# Reading a nanobody interface on a bacterial HMA domain

An arginine projected from a helix of the target, an HMA (heavy-metal-associated) domain-containing protein from Pseudomonadota, and met the first two CDR loops of a nanobody. Beside that helix ran a strand bearing a lysine and two acidic side chains. Every structure described here was computed rather than measured, as was every gain or loss.

Target sequence: MPLTTDLCFTVPDMDCGGCVRSITEAIHHLDPAAKVEADLETKLVSIGGVADAKAYAKAIEDAGFTAEPKA

Starting nanobody: EVKLVESGGGLVQPGGSLRLSCAASGFVSYIDSAAWYRQTPGKQRDLVADIDSGGRTIYGDSVKGRFTISRDNTKNTVYLQMNSLKPEDTAVYYCTALTILADSPGLFYYSWGQGTQVTVSS

Residues were numbered sequentially along each chain, without an antibody numbering scheme. The target's arginine, Arg21, was held by binder residues Ser33 and Asp50. The binder's CDR3 lay along the strand, where Gly106, Phe108 and Tyr110 formed backbone hydrogen bonds with target Leu40, Ala38 and Val36, respectively. Each variant was made from the best design so far, called the working design, and compared with it.

## CDR3 and the region around Arg21

The first variant combined D50K and F108E. Binder Asp50 in CDR2 had formed a salt bridge with target Arg21 while lying near Glu25, and binder Phe108 had rested on a nonpolar target patch of Gly17, Val20 and Leu40. The calculation disfavored the pair. No reliable pose emerged, but a lysine facing an arginine and a carboxylate on a nonpolar surface were both plausible liabilities.

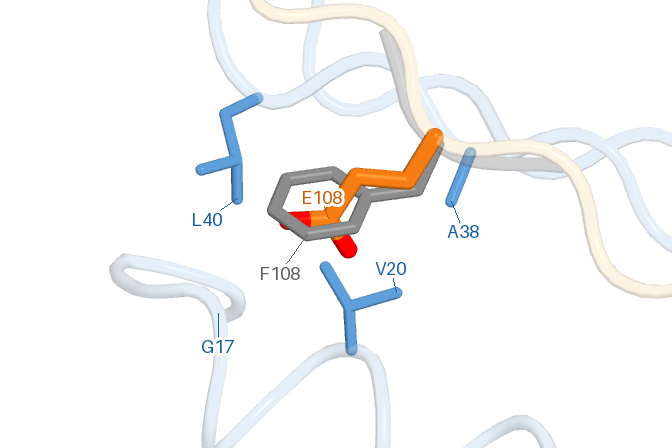
F108E laid onto the earlier design's pose, with the old side chain gray, the new one orange, and target Gly17, Val20, Ala38 and Leu40 blue. In every panel, a dashed line is a polar contact in that particular model; the text counts only contacts that most of the models share.

D52R and F108M replaced a CDR2 aspartate that only grazed target Arg21 and, again, the ring on the nonpolar patch. This variant was expected to be a weaker binder. Its placement was uncertain. Methionine may have covered the patch less well than a flat ring, or the added arginine may have repelled Arg21.

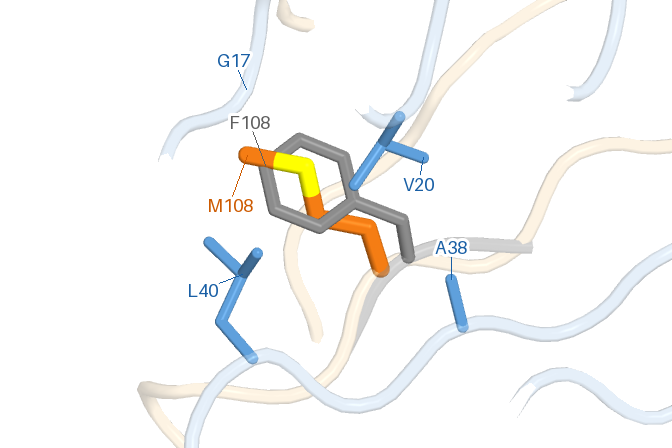
F108M beside target Gly17, Val20, Ala38 and Leu40.

L107R and Y110D both altered CDR3. Binder Leu107 had lain against target Glu37 and Asp39, and binder Tyr110 against Thr24 and His28 of the target helix. The modelled interaction got weaker. With two new charges and no trustworthy structure, this variant alone could not show which edit was responsible.

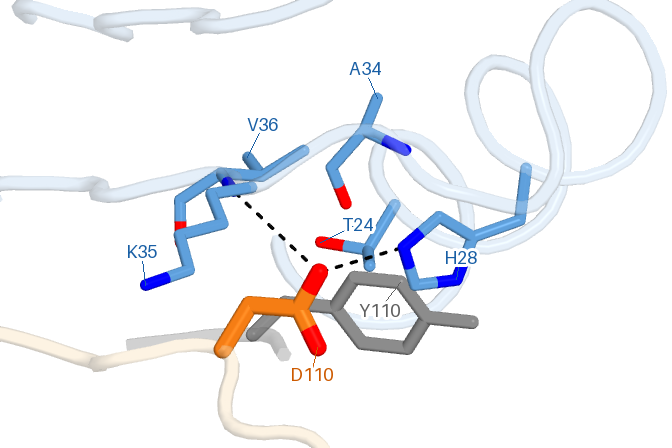
Y110D with target Thr24, His28, Ala34, Lys35 and Val36.

A34F enlarged a CDR1 alanine at the fringe of target Arg21, while F108V shortened the side chain covering target Gly17, Val20 and Leu40. Together they were predicted to be deleterious. The complex could not be modelled with confidence. Valine may have fallen short of the patch, and the new phenylalanine may have crowded its neighbors.

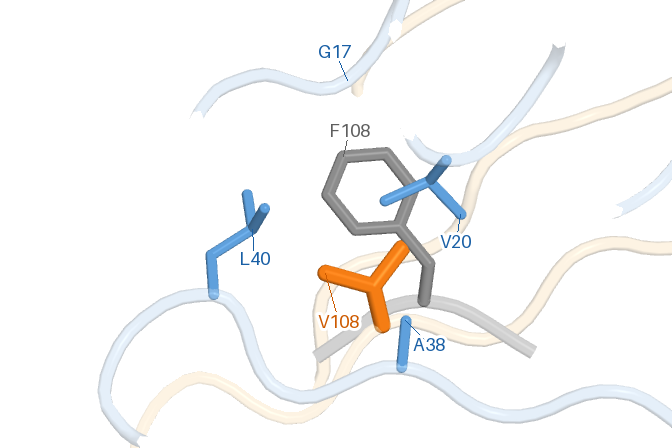
F108V near target Gly17, Val20, Ala38 and Leu40.

L107R was then made alone, replacing the leucine that lay across target Glu37 and Asp39. The calculation strongly favored it, and it became the working design. Binder Arg107 formed a salt bridge with Glu37 and still leaned on Asp39. Elsewhere, binder Leu101 gained contact with target Glu37 and binder Ser111 with target Lys35, which lost its salt bridge to binder Glu1.

Arginine probably suited this spot because its long stem preserved packing while its tip complemented acids that leucine had merely covered. The result also pointed to Y110D as the harmful half of the earlier pair.

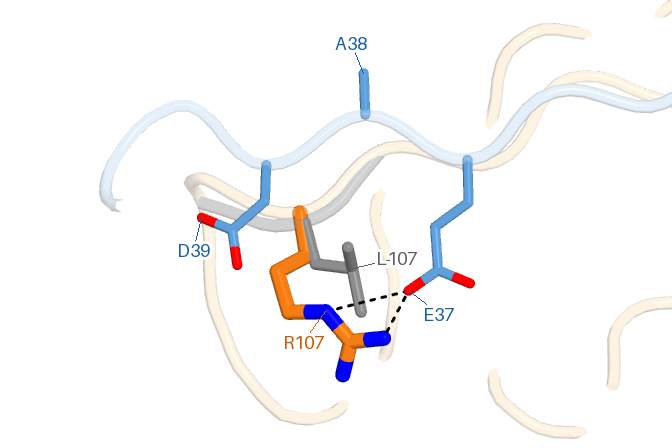
L107R beside target Glu37, Ala38 and Asp39.

L98N and Y110A changed two CDR3 residues facing the helix. In the working design, Leu98 touched target Val20 and Arg21, while Tyr110 contacted target Thr24, His28 and Val36 and hydrogen-bonded to His28. The variant was superior by the score, and both edits were carried forward.

Binder Asn98 hydrogen-bonded to target Thr24, and Ala110 kept both the Thr24 contact and the backbone bond to Val36. Framework Trp112 of the binder gave up target Ala33 and engaged His28, and the backbone of binder Ala34 gained a hydrogen bond to target Arg21. Less bulk may have let the nanobody settle against the helix, although neither edit was tested alone.

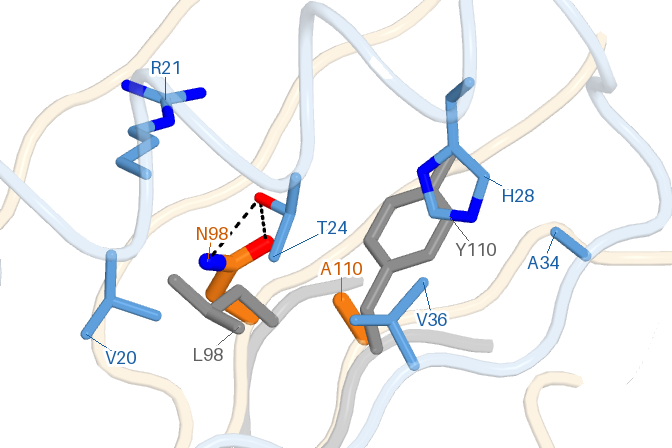
Y110A and L98N with target Val20, Arg21, Thr24, His28, Ala34 and Val36.

## The helix face and neighboring Lys35

D50L removed the binder's acidic partner for target Arg21, and Y109R replaced a CDR3 tyrosine that skimmed target Lys35, Val36 and Glu37. The result was expected to be a much weaker binder. No dependable geometry was obtained. Leucine could not have kept the salt bridge, and an arginine near Lys35 might have added repulsion.

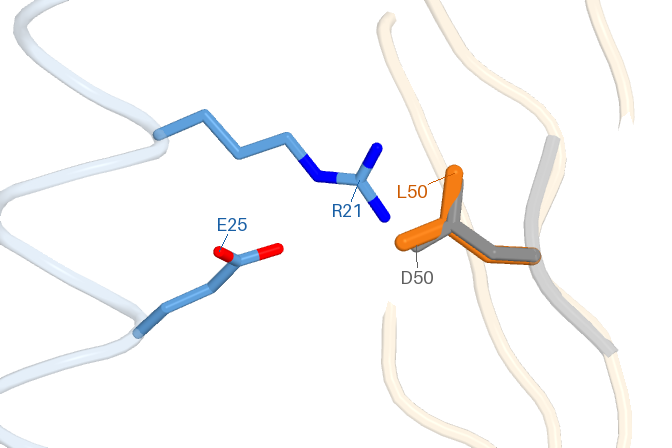
D50L laid onto the earlier design's pose, with target Arg21 and Glu25.

In the next variant, L101R changed a CDR3 leucine resting on target Glu37, and A110W changed the alanine against target Thr24. The calculation heavily disfavored this combination and left its pose unresolved. An indole may have been too large for the space beside the backbone pairing, though a cost from the arginine could not be excluded.

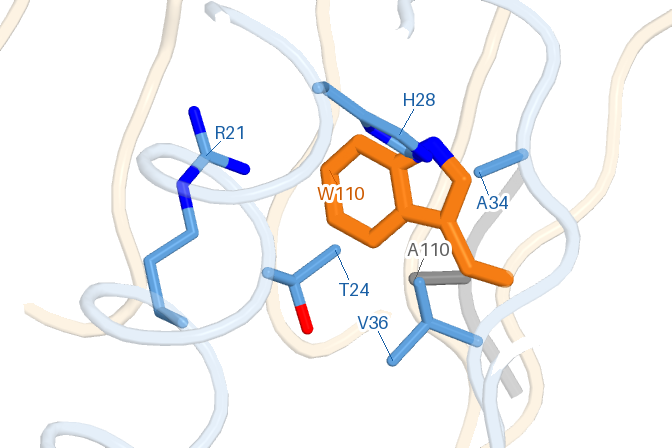
A110W among target Arg21, Thr24, His28, Ala34 and Val36.

N98F replaced the asparagine bonded to target Thr24, and S111A trimmed a CDR3 serine lying loosely by target His28, Ala34 and Lys35. The modelled interaction became much weaker. Binder Phe98 packed against target Val20, Arg21 and Thr24, binder Ala111 met target Lys35, and binder Arg107 even gained a salt bridge to target Asp39. However, the Thr24 hydrogen bond was gone, and Arg21 lost its packing with binder Ser33 and its bond to binder Ala34. The ring may have added contact at the expense of the polar arrangement around the arginine.

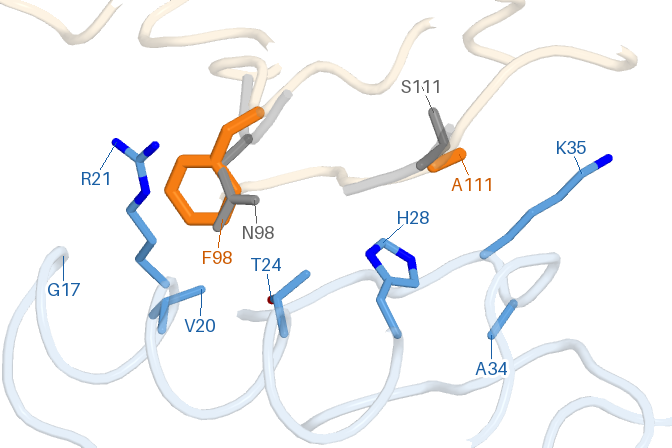
N98F and S111A with target Gly17, Val20, Arg21, Thr24, His28, Ala34 and Lys35.

A35W was a single edit to a CDR1 alanine that scarcely reached target Arg21. It was predicted to be strongly deleterious. Binder Trp35 pressed against target Arg21 and Glu25 and hydrogen-bonded to the latter, but the bonds from binder Ala34 to Arg21 and from binder Asn98 to target Thr24 disappeared. Here the cost belonged to one side chain, which probably acted as a wedge between the nanobody and the helix.

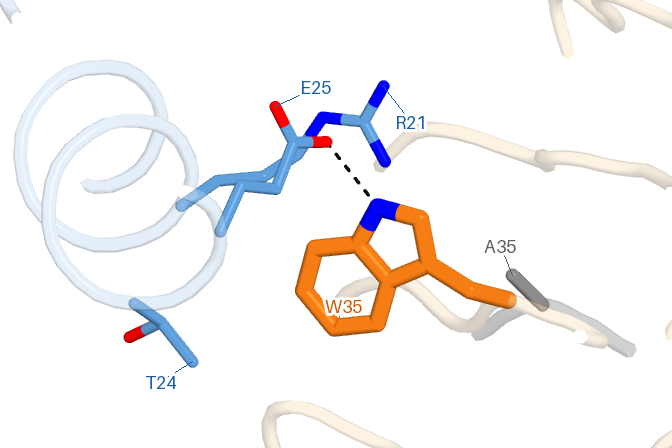
A35W beside target Arg21, Thr24 and Glu25.

A35W was also paired with D50Q, changing both the alanine near target Arg21 and the aspartate that bridged to it. This variant was far inferior to the working design by the score. Binder Trp35 touched target Glu25, binder Gln50 found no lasting partner, and Arg21 lost its hydrogen bonds to binder Ser33 and Ala34. Removing the negative charge near Glu25 evidently did not make up for the added bulk and the lost salt bridge.

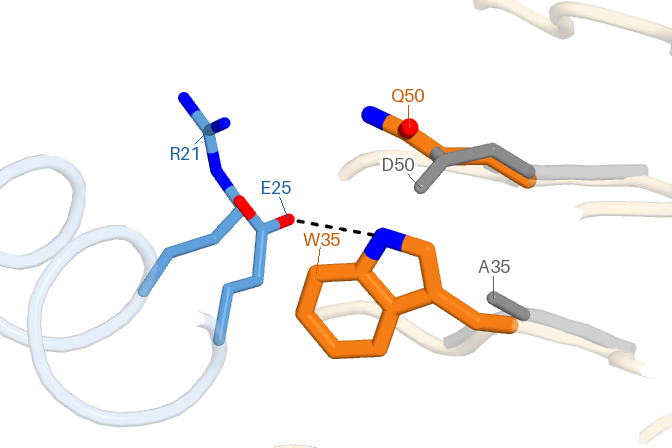
D50Q and A35W with target Arg21 and Glu25.

S33Y replaced the CDR1 serine that both touched and hydrogen-bonded to target Arg21, while Y109E replaced the tyrosine lying lightly on the target strand. The pair was disfavored by a wide margin. Binder Tyr33 still touched Arg21 but made no hydrogen bond, and the bond from binder Ala34 also vanished. Binder Glu109 contacted target Lys35 but sat near the like charge of Glu37. Either change could have outweighed the restored salt bridge between binder Glu1 and target Lys35.

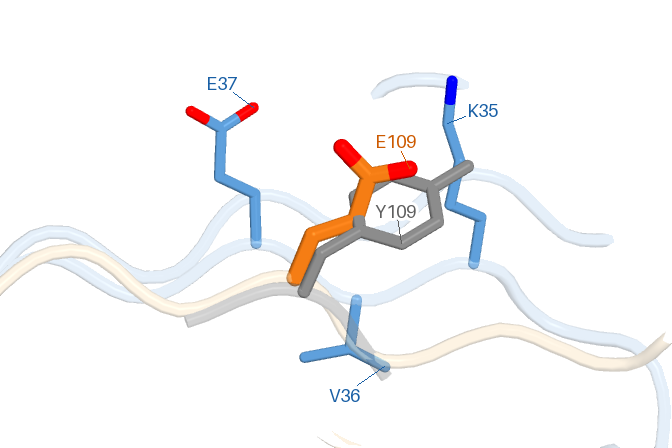
Y109E beside target Lys35, Val36 and Glu37.

S33I and S111F made two binder serines hydrophobic, one that bonded to target Arg21 and one that brushed target His28, Ala34 and Lys35. Much weaker binding was predicted. The model gave no clear placement, so contacts could not explain the loss. Isoleucine lacked the serine's hydroxyl, however, and both replacements needed more room.

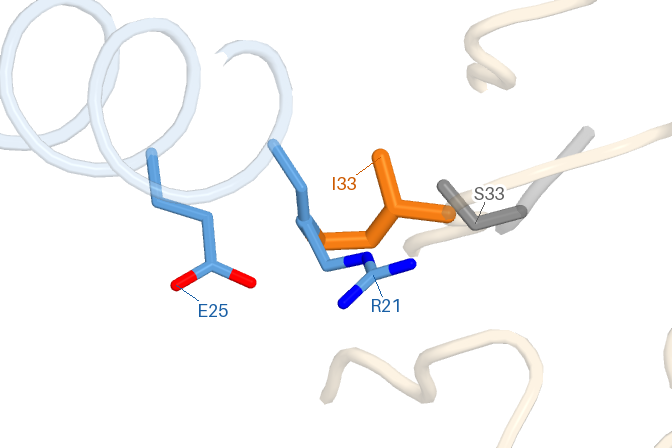
S33I near target Arg21 and Glu25.

## The strand and the loop at Leu40 and Glu41

A102R altered a CDR3 alanine with no consistent target contact, and A110D altered the one against target Thr24. The computed interaction weakened sharply, and no convincing pose was found. Both variants carrying aspartate at binder position 110 had now fared poorly, suggesting that a charge was hard to accommodate between helix and strand, where it would lose access to water.

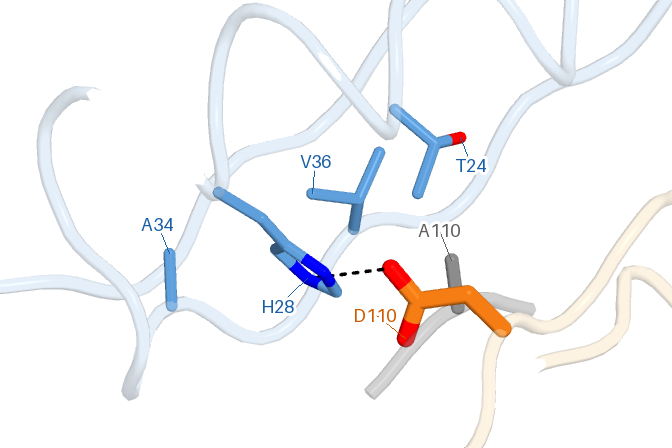
A110D with target Thr24, His28, Ala34 and Val36.

S33W and R107T changed the serine at target Arg21 and the arginine that bridged to target Glu37 and lay on Asp39. These edits were predicted to be highly deleterious. The binding geometry remained uncertain, but threonine could not supply a salt bridge, and tryptophan was unlikely to reproduce serine's compact hydrogen bond.

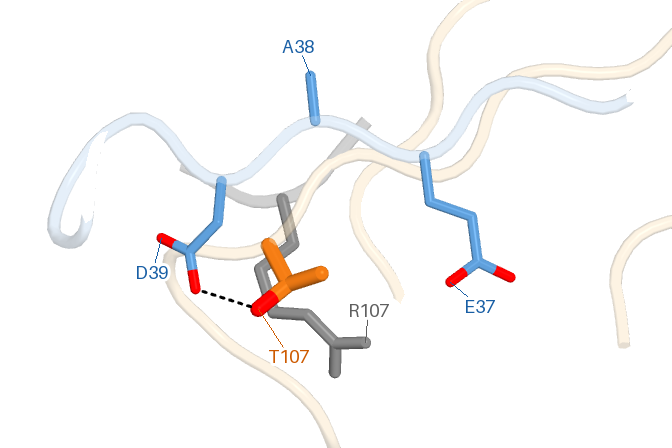
R107T beside target Glu37, Ala38 and Asp39.

G106M and A110M added side-chain bulk at either end of the paired CDR3 segment. Binder Gly106 had offered only a backbone bond to target Leu40, and binder Ala110 had touched target Thr24 while pairing with Val36. The variant was inferior by the score. Both backbone bonds survived, with binder Met106 lying against target Leu40 and Glu41 and binder Met110 against target Thr24 and Val36. The contacts did not explain the decline.

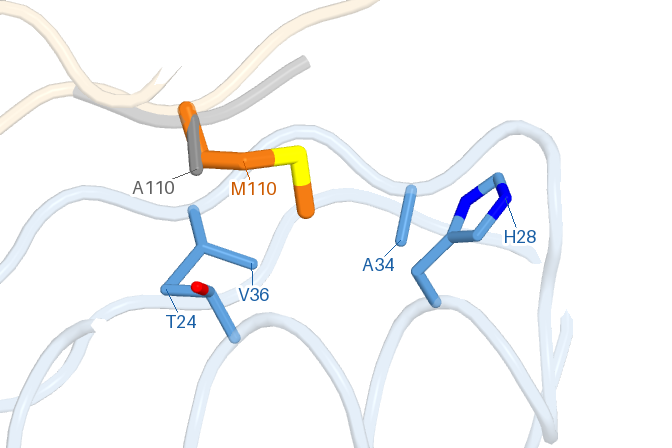
A110M among target Thr24, His28, Ala34 and Val36.

G106R changed that same glycine opposite target Leu40, and F108Y added a hydroxyl to the ring on target Gly17, Val20 and Leu40. This variant was expected to be a stronger binder and became the working design. Binder Arg106 kept the backbone bond, packed along target Leu40 and Glu41, and formed a salt bridge with Glu41. Its neighbor Arg107 added a salt bridge to target Asp39, while binder Tyr108 preserved the phenylalanine's contacts.

Better charge matching along this acidic stretch was the likeliest explanation, but the contributions of the two edits were not separated.

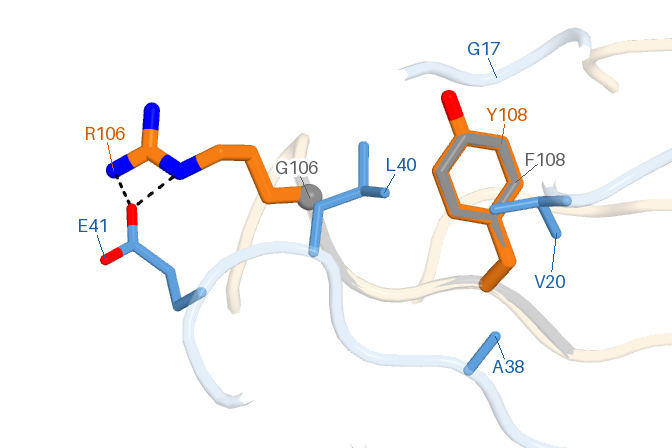
F108Y and G106R with target Gly17, Val20, Ala38, Leu40 and Glu41.

R106K exchanged the arginine at target Glu41 for another cation, and Y109I replaced a tyrosine that now rested on target Lys35. The calculation strongly disfavored them. Binder Lys106 retained the packing and backbone bond but not the salt bridge, and binder Ile109 lay on target Glu37 instead of Lys35. Binder Leu101 lost its contact with Glu37, and binder Arg107 its bridge to target Asp39, although binder Trp112 gained a bond to the backbone of target Pro32. Lysine may have lacked arginine's reach, or the branched isoleucine may have disturbed its neighbors.

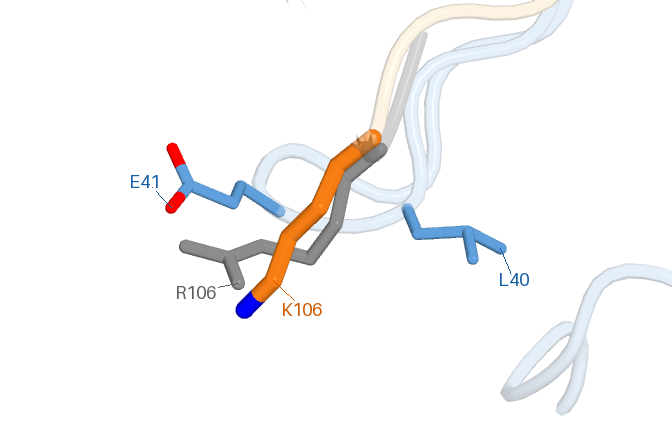
R106K beside target Leu40 and Glu41.

A35L and S111R enlarged two binder residues with only marginal contacts, the alanine by target Arg21 and the serine by target His28, Ala34 and Lys35. The modelled interaction got far weaker. Binder Leu35 made little contact with target Arg21 or Glu25, and binder Arg111 brought a positive charge close to target Lys35. Repulsion was a plausible cause, perhaps joined by crowding at binder position 35.

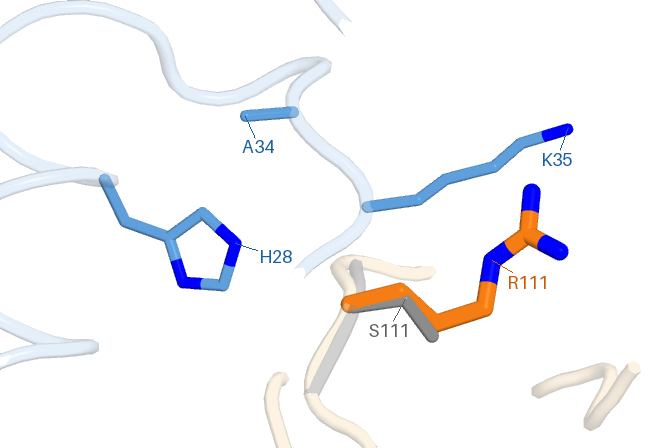
S111R near target His28, Ala34 and Lys35.

## The whole interface

The best design overall carried L98N, G106R, L107R, F108Y and Y110A. It was far superior to the start by the score, and its interface was predicted with confidence.

Final nanobody: EVKLVESGGGLVQPGGSLRLSCAASGFVSYIDSAAWYRQTPGKQRDLVADIDSGGRTIYGDSVKGRFTISRDNTKNTVYLQMNSLKPEDTAVYYCTANTILADSPRRYYASWGQGTQVTVSS

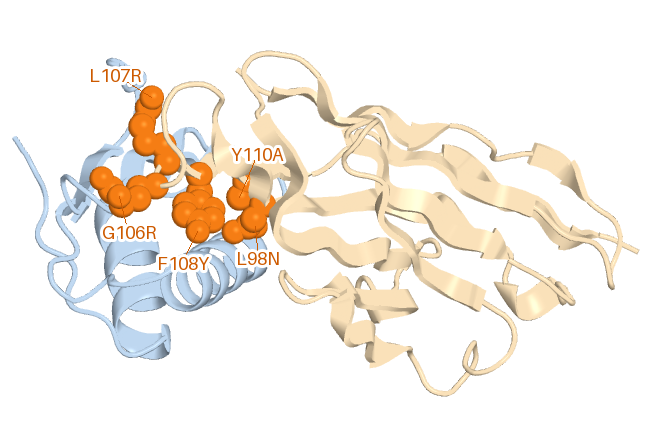
The final complex, with the target pale blue, the binder pale orange, and side chains that differ from the start as orange spheres.

The predictions favored a CDR3 that paired its backbone with target Val36, Ala38 and Leu40 and matched each side chain to the surface it faced. That meant arginines at binder positions 106 and 107 for target Glu41, Glu37 and Asp39, with the clearest evidence at 107. It also meant an aromatic ring at 108 over the nonpolar patch and a small, uncharged residue at 110. Against the helix, the favored design used Asn98 to bond with target Thr24, and Ser33, the Ala34 backbone and Asp50 to hold target Arg21.

The calculation disfavored variants with added bulk at binder positions 33, 35 or 98, a larger residue in place of Ala110, or no aspartate at 50. The same held for acids at 108 through 110 and for positive charge near target Lys35. Most of these lessons came from paired edits and so remained tentative for any one position. Overall, the predictions favored complementary charge along the acidic stretch and intact hydrogen bonds at the helix over extra packing from large side chains.